Fitting a minibinder to 4a-hydroxytetrahydrobiopterin dehydratase

The surface covered by this binder lies mostly toward the C-terminus of 4a-hydroxytetrahydrobiopterin dehydratase from Ochrophyta. A helical patch presents proline, leucine and valine among charged side chains, and beyond it runs a tail rich in proline, lysine and serine.

Target sequence: MSDSTACPYVPPSKRDSSGNCVPCESLDPSSLMSTPNLEAAVNSECPLWKIKFDSGFNRLSREYTAKNFLTAMKSLNDIGEICESRSHHADLHLTSYRNVEIVVYTHSVKGVTRNDVELCKKLDEEVKVGYSPKWLKEHPEAVGTEAPKAPPKESSA

Starting 93-residue minibinder: GKFELVEIPRRIFVVLDMRNEEDKRYMYRIRRLIIRYLRRRGIRFSVRFYEIKDDDDEGEERVLIISIRLYDDDEEAQRRLARFIRRLLRRLQ

Every structure here is predicted, and every outcome is inferred from such structures rather than measured.

At the start, binder Val6, Phe13, Val15 and Ile65 gather around target Pro140, and binder Asp17 forms a salt bridge with target Lys137. The binder's third strand pairs with the target's tail through backbone hydrogen bonds. Each mutant is made from, and compared with, the best design so far, called the parent.

The first mutant, p.Glu4Gln/p.Gly59Glu, alters a first-strand residue and a loop residue, neither in lasting contact with the target. The pair is predicted to be roughly affinity-neutral, and the parent stays. Gln4 only grazes target Lys137 and Glu59 finds no partner, which probably explains the lack of effect.

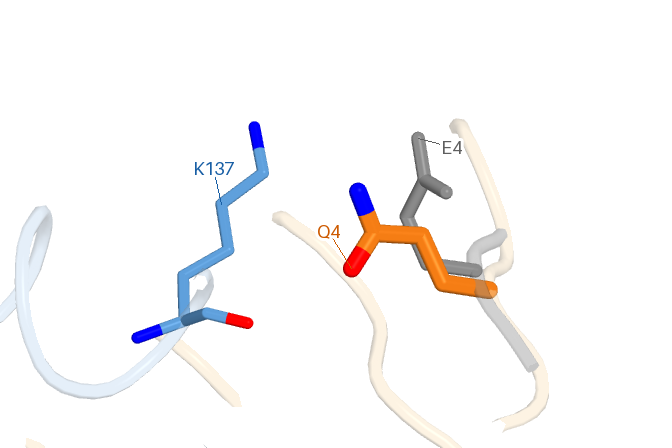
The p.Glu4Gln edit with target Lys137, showing the old side chain in gray, the new in orange and the target in blue. Each close-up shows one of several predicted models, with close polar atoms joined by dashes; the discussion ignores those that don't recur across predictions.

In p.Lys53Glu/p.Gly59Glu, the same loop edit joins a charge reversal at third-strand Lys53, which also lacks a steady partner. Checked in silico, this looks like a wash and is not kept. Glu53 merely brushes target Pro133 and Lys149, while binder Ile35 and Phe45 give up some contact with the tail.

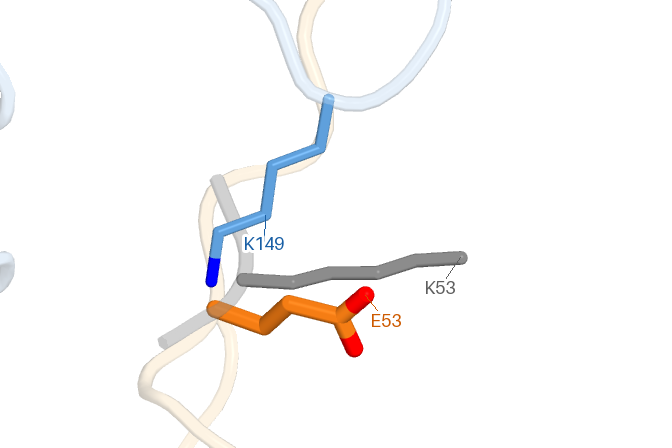
The p.Lys53Glu edit with target Lys149.

The mutant p.Phe13Trp/p.Ile52Trp enlarges second-strand Phe13, which rests on target Pro140 and Glu141, and third-strand Ile52, which meets target Leu136. The change greatly decreases the binder's predicted affinity and is discarded. The binder can no longer be placed reliably on the target. One or both indole rings may be too bulky for the helical patch.

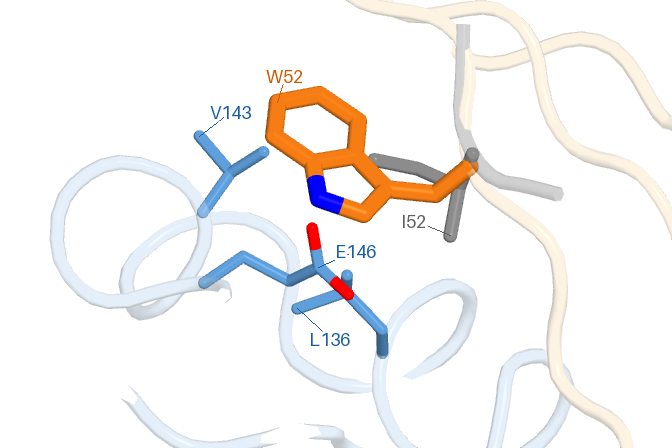
The p.Ile52Trp edit, laid onto the parent's pose, with target Leu136, Val143 and Glu146.

In p.Arg39Lys/p.Phe49Tyr, the old contacts are light: helix residue Arg39 skims target Ser155, and third-strand Phe49 skims target Pro151. This mutant is expected to bind less tightly than the parent and is dropped. Lys39 gains a salt bridge to target Glu154, and Tyr49 remains marginal, so the contacts do not explain the loss.

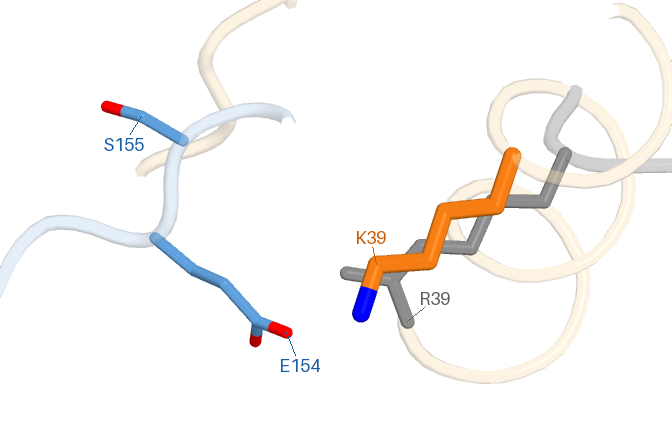
The p.Arg39Lys edit with target Glu154 and Ser155.

Next, p.Phe13Tyr/p.Asp56His adds a hydroxyl to the ring lying on target Pro140 and Glu141, and replaces a loop aspartate that grazes target Lys67 and Asn68. The prediction reads as a loss in affinity, and the parent stands. No trustworthy binding geometry emerges. Burying a hydroxyl could be costly, although the loop edit may also contribute.

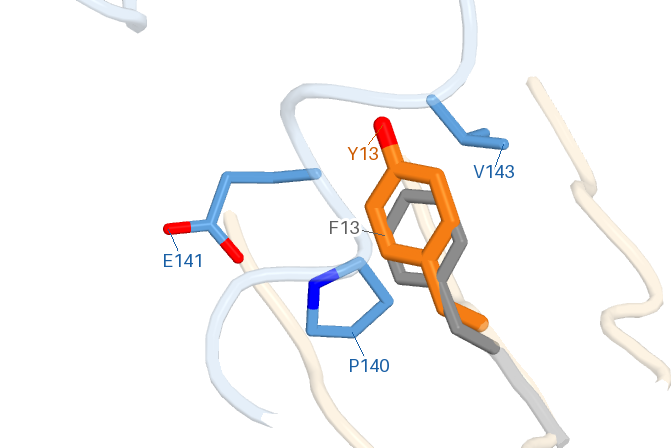
The p.Phe13Tyr edit with target Pro140, Glu141 and Val143.

The mutant p.Lys53Glu/p.Asp54Gly/p.Gly59Glu revisits two unengaged positions and also removes the side chain of loop residue Asp54, which lies against target Lys67 and Pro133. Computed affinity turns out far higher, and this becomes the parent. Gly54 hardly reaches target Pro133, but Glu53 makes a backbone hydrogen bond with target Lys67. Binder Asp55 now leans on that lysine and hydrogen-bonds to target Asn68. Since the other two edits were neutral together, p.Asp54Gly makes the difference in this background. Glycine tolerates backbone angles that other residues resist, and may let its neighbors settle against the target.

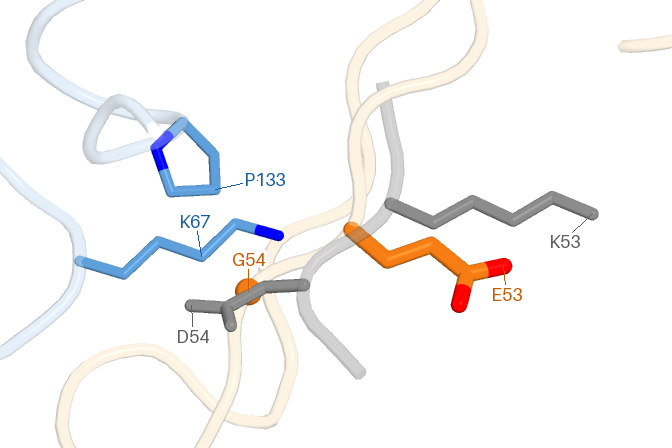
The p.Lys53Glu/p.Asp54Gly edits with target Lys67 and Pro133.

In p.Ile8Leu/p.Tyr28Asp, first-strand Ile8 just reaches target Glu141, while helix residue Tyr28 has no stable contact. The pair is predicted to be affinity-enhancing, and both edits are carried forward. Leu8 stays peripheral, but Asp28 forms a salt bridge with target Lys153, and binder Ile35 and Phe45 close onto target Ser155. The new charge pair is the likelier cause, though neither edit is tested alone.

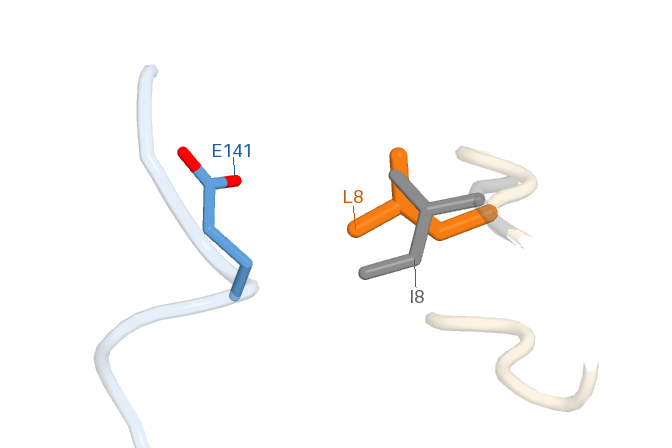
The p.Ile8Leu edit with target Glu141.

The mutant p.Val47His/p.Asp55Trp changes third-strand Val47, whose backbone pairs with target Ser155 in this parent, and Asp55, the partner of target Lys67 and Asn68. In silico it looks like a major downgrade and is set aside. The binder shifts, His47 disengages, Trp55 only brushes target Lys67 and Pro133, and the salt bridge to target Lys153 breaks. Binder Asp56 picks up target Arg98 and Ser132, apparently too little to offset disturbing both strand and loop.

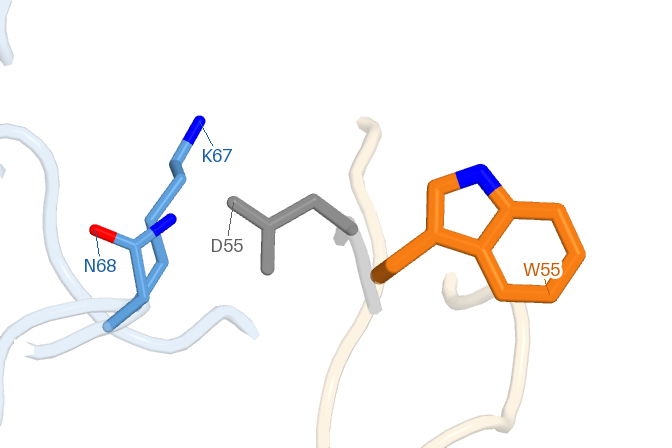
The p.Asp55Trp edit with target Lys67 and Asn68.

In p.Phe13Val/p.Ile52Leu/p.Asp57Glu, the parent's Phe13 covers target Pro140, Glu141 and Val143, Ile52 sits against target Pro133, Leu136 and Glu146, and loop residue Asp57 hydrogen-bonds to target Tyr97. The change sharply decreases the binder's modelled affinity and is rejected. Val13 loses target Glu141, Leu52 trades target Pro133 and Leu136 for Pro148, and Glu57 loses the hydrogen bond. Hydrophobicity and charge are broadly preserved, which suggests that side-chain shape and length matter at one or more of these sites.

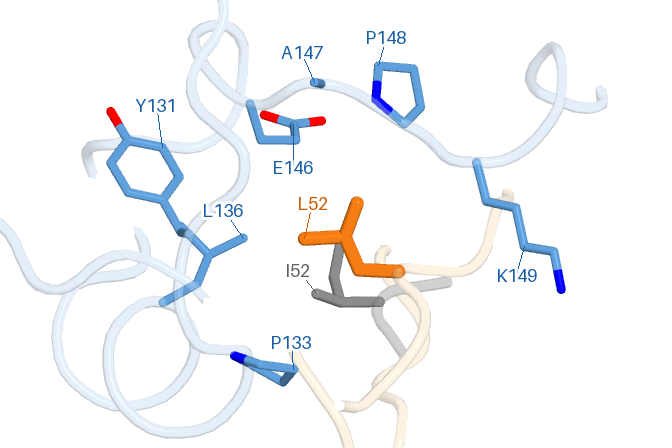
The p.Ile52Leu edit with target residues including Pro133, Leu136, Glu146 and Pro148.

The mutant p.Leu8Asp/p.Phe45Ser puts polar residues in place of Leu8, at the fringe of target Glu141, and third-strand Phe45, which lies along target Ser155, Ser156 and Ala157. It is predicted to bind far less tightly than the parent, which stays. Ser45 keeps the backbone hydrogen bond to target Ala157 but loses the packing, Asp8 has no partner, and the salt bridge to target Lys153 disappears. Leaving the tail with less cover may be responsible, as may introducing a negative charge near target Glu141.

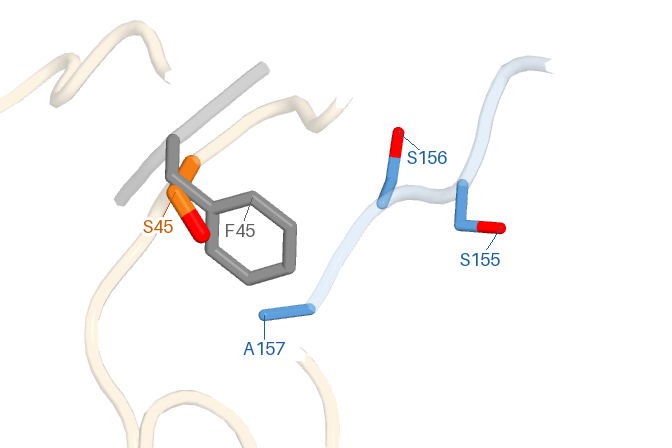
The p.Phe45Ser edit with target Ser155, Ser156 and Ala157.

With p.Ile52Gly/p.Glu58Gln, one edit removes the side chain touching target Pro133, Leu136 and Glu146. The other neutralizes loop residue Glu58, which forms a salt bridge with target Arg98, lies across target Pro133 and hydrogen-bonds to target Ser132 and the Lys134 backbone. The prediction reads as a large loss in affinity, and neither edit is kept. Gly52 scarcely meets target Glu146, Gln58 lets go, and binder Glu53 loses target Lys67 and Lys149. Lost packing and lost charge pairing are both plausible causes.

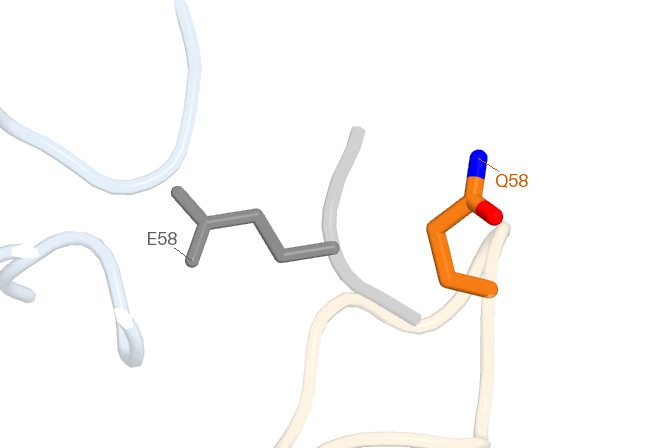
The p.Glu58Gln edit, with the parent laid onto the mutant's pose and no target residue near enough to draw.

The mutant p.Asp28Glu/p.Arg31Trp/p.Phe45Gly lengthens the acidic partner of target Lys153, replaces a helix arginine whose positive charge sits near that lysine, and removes the ring covering the end of the target's tail. Computed affinity turns out essentially unchanged, so the parent remains. Glu28 keeps the salt bridge and Gly45 the backbone hydrogen bond. Trp31 lies on target Lys153 and Glu154, while binder Leu38 and Arg39 reach target Ala157. The ring at position 45 is thus dispensable here, perhaps because the binder's helix supplies substitute packing.

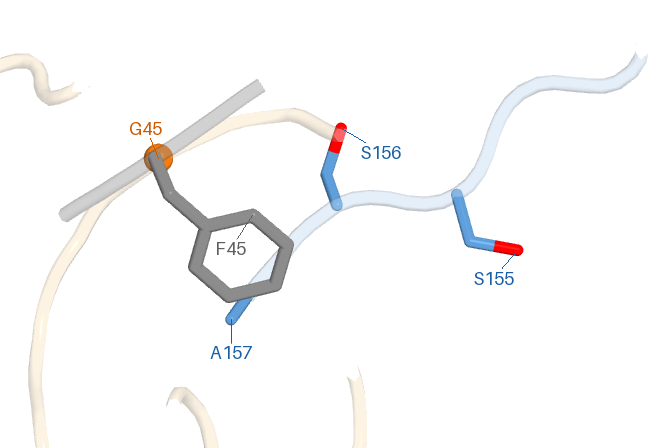
The p.Phe45Gly edit with target Ser155, Ser156 and Ala157.

In p.Val47Trp/p.Asp55Tyr/p.Ser67Met, aromatics replace the backbone partner of target Ser155 and the loop partner of target Lys67 and Asn68. The binder's own Ser67, on the fourth strand, grazes target Val143. The combination is predicted to be strongly affinity-reducing and is discarded. Trp47 keeps the backbone pairing and spreads over target Lys153 to Ser155, but Tyr55 loses the bond to target Asn68, Met67 has no steady contact, and the salt bridge to target Lys153 breaks. The resemblance to p.Val47His/p.Asp55Trp suggests that rings fit poorly at position 47, 55 or both.

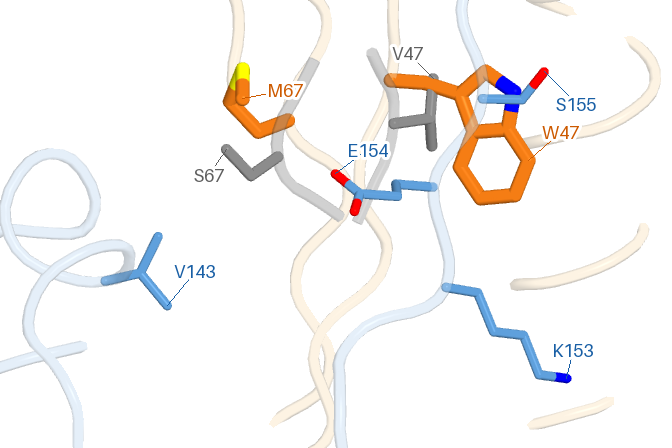
The p.Val47Trp/p.Ser67Met edits with target Val143, Lys153, Glu154 and Ser155.

The mutant p.Asp57Glu/p.Glu61Met/p.Ile65Val alters the partner of target Tyr97, a loop glutamate against target Pro133 and Lys134, and a fourth-strand isoleucine touching target Leu136, Pro140 and Val143. Checked in silico, it looks like a downgrade and is dropped. Met61 preserves the packing, but Glu57 again loses its hydrogen bond and Val65 reaches only target Val143. The longer acid or the shorter hydrophobic side chain probably accounts for the loss.

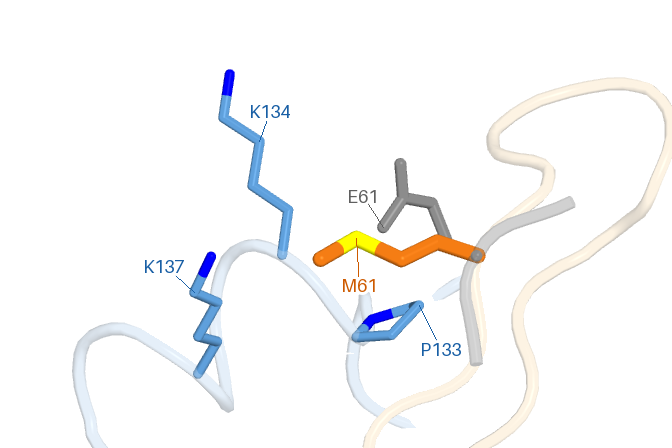
The p.Glu61Met edit with target Pro133, Lys134 and Lys137.

In p.Asp28Glu/p.Ser46Gln/p.Ser67Asp, the partner of target Lys153 changes along with two lightly engaged serines, third-strand Ser46 beside target Glu154 to Ser156 and Ser67 beside target Val143. The change decreases the binder's predicted affinity and is not retained. Gln46 meets target Lys153 and Asp67 meets target Val143, but Glu28 makes no salt bridge and binder Phe45 loses its backbone bond to target Ala157. Because Glu28 held that bridge in another mutant, its length alone is an unlikely cause. Gln46 may compete for the lysine, or Asp67 may sit uneasily against a nonpolar valine.

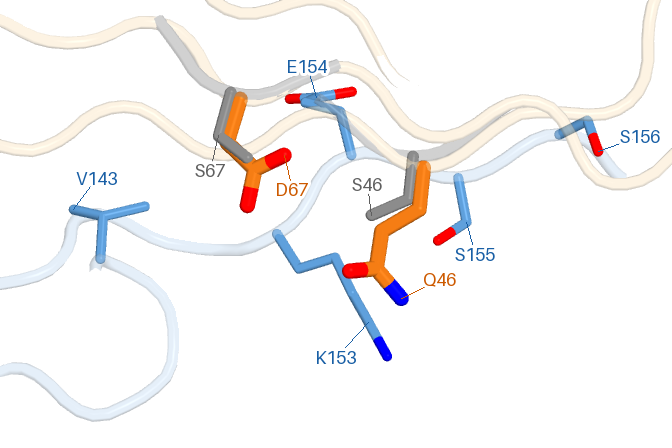
The p.Ser46Gln/p.Ser67Asp edits with target Val143 and Lys153 to Ser156.

The mutant p.Arg31Phe/p.Asp56Gly replaces the arginine near target Lys153 and a loop aspartate without a steady partner. It is expected to bind more tightly than the parent and takes its place. Phe31 rests on target Lys153 and Glu154, binder Arg39 gains a hydrogen bond to target Ser155, and Gly56 remains unengaged. The ring plausibly replaces charge repulsion with packing, as Trp31 may have done, although added loop flexibility could contribute.

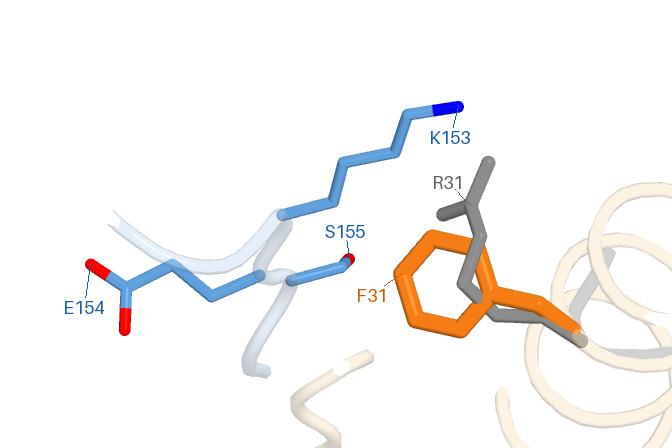
The p.Arg31Phe edit with target Lys153, Glu154 and Ser155.

This design, p.Ile8Leu/p.Tyr28Asp/p.Arg31Phe/p.Lys53Glu/p.Asp54Gly/p.Asp56Gly/p.Gly59Glu relative to the start, is the best overall. Its interface is modelled with confidence, and it is predicted to bind far better than the starting design.

Final sequence: GKFELVELPRRIFVVLDMRNEEDKRYMDRIFRLIIRYLRRRGIRFSVRFYEIEGDGDEEEERVLIISIRLYDDDEEAQRRLARFIRRLLRRLQ

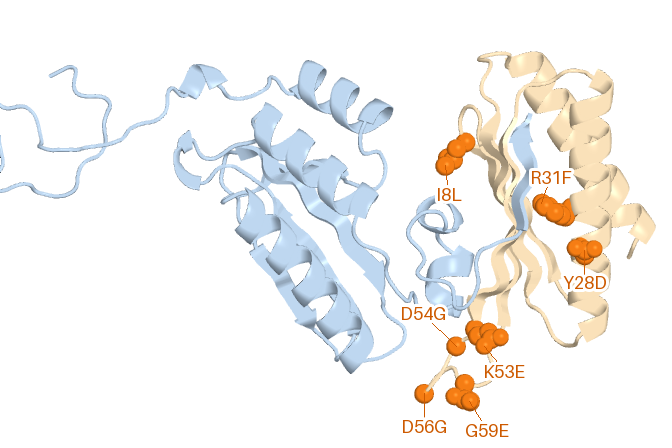
The final complex, with the target in pale blue, the binder in pale orange and side chains that differ from the start as orange spheres.

Over the target's helical patch, from Pro133 to Val143, the predictions favor closely fitted hydrophobic side chains, namely binder Phe13, Ile52 and Ile65, with valines at 6, 15 and 63 alongside. Around the binder's loop, they favor glycine at 54 among well-placed acids: Glu53 for target Lys67 and Lys149, Asp55 for target Asn68, Asp57 for target Tyr97 and Glu58 for target Arg98.

Along the target's tail, they favor backbone pairing through binder positions 45, 47 and 49, an acid at 28 facing target Lys153, and aromatic cover from position 31 or 45, with both present in the best design. Although the evidence comes from combined edits, the predictions argue against reshaping binder residues 13 and 52, shortening 65, putting rings at 47 and 55, lengthening 57, neutralizing 58, or removing packing from the tail without replacing it.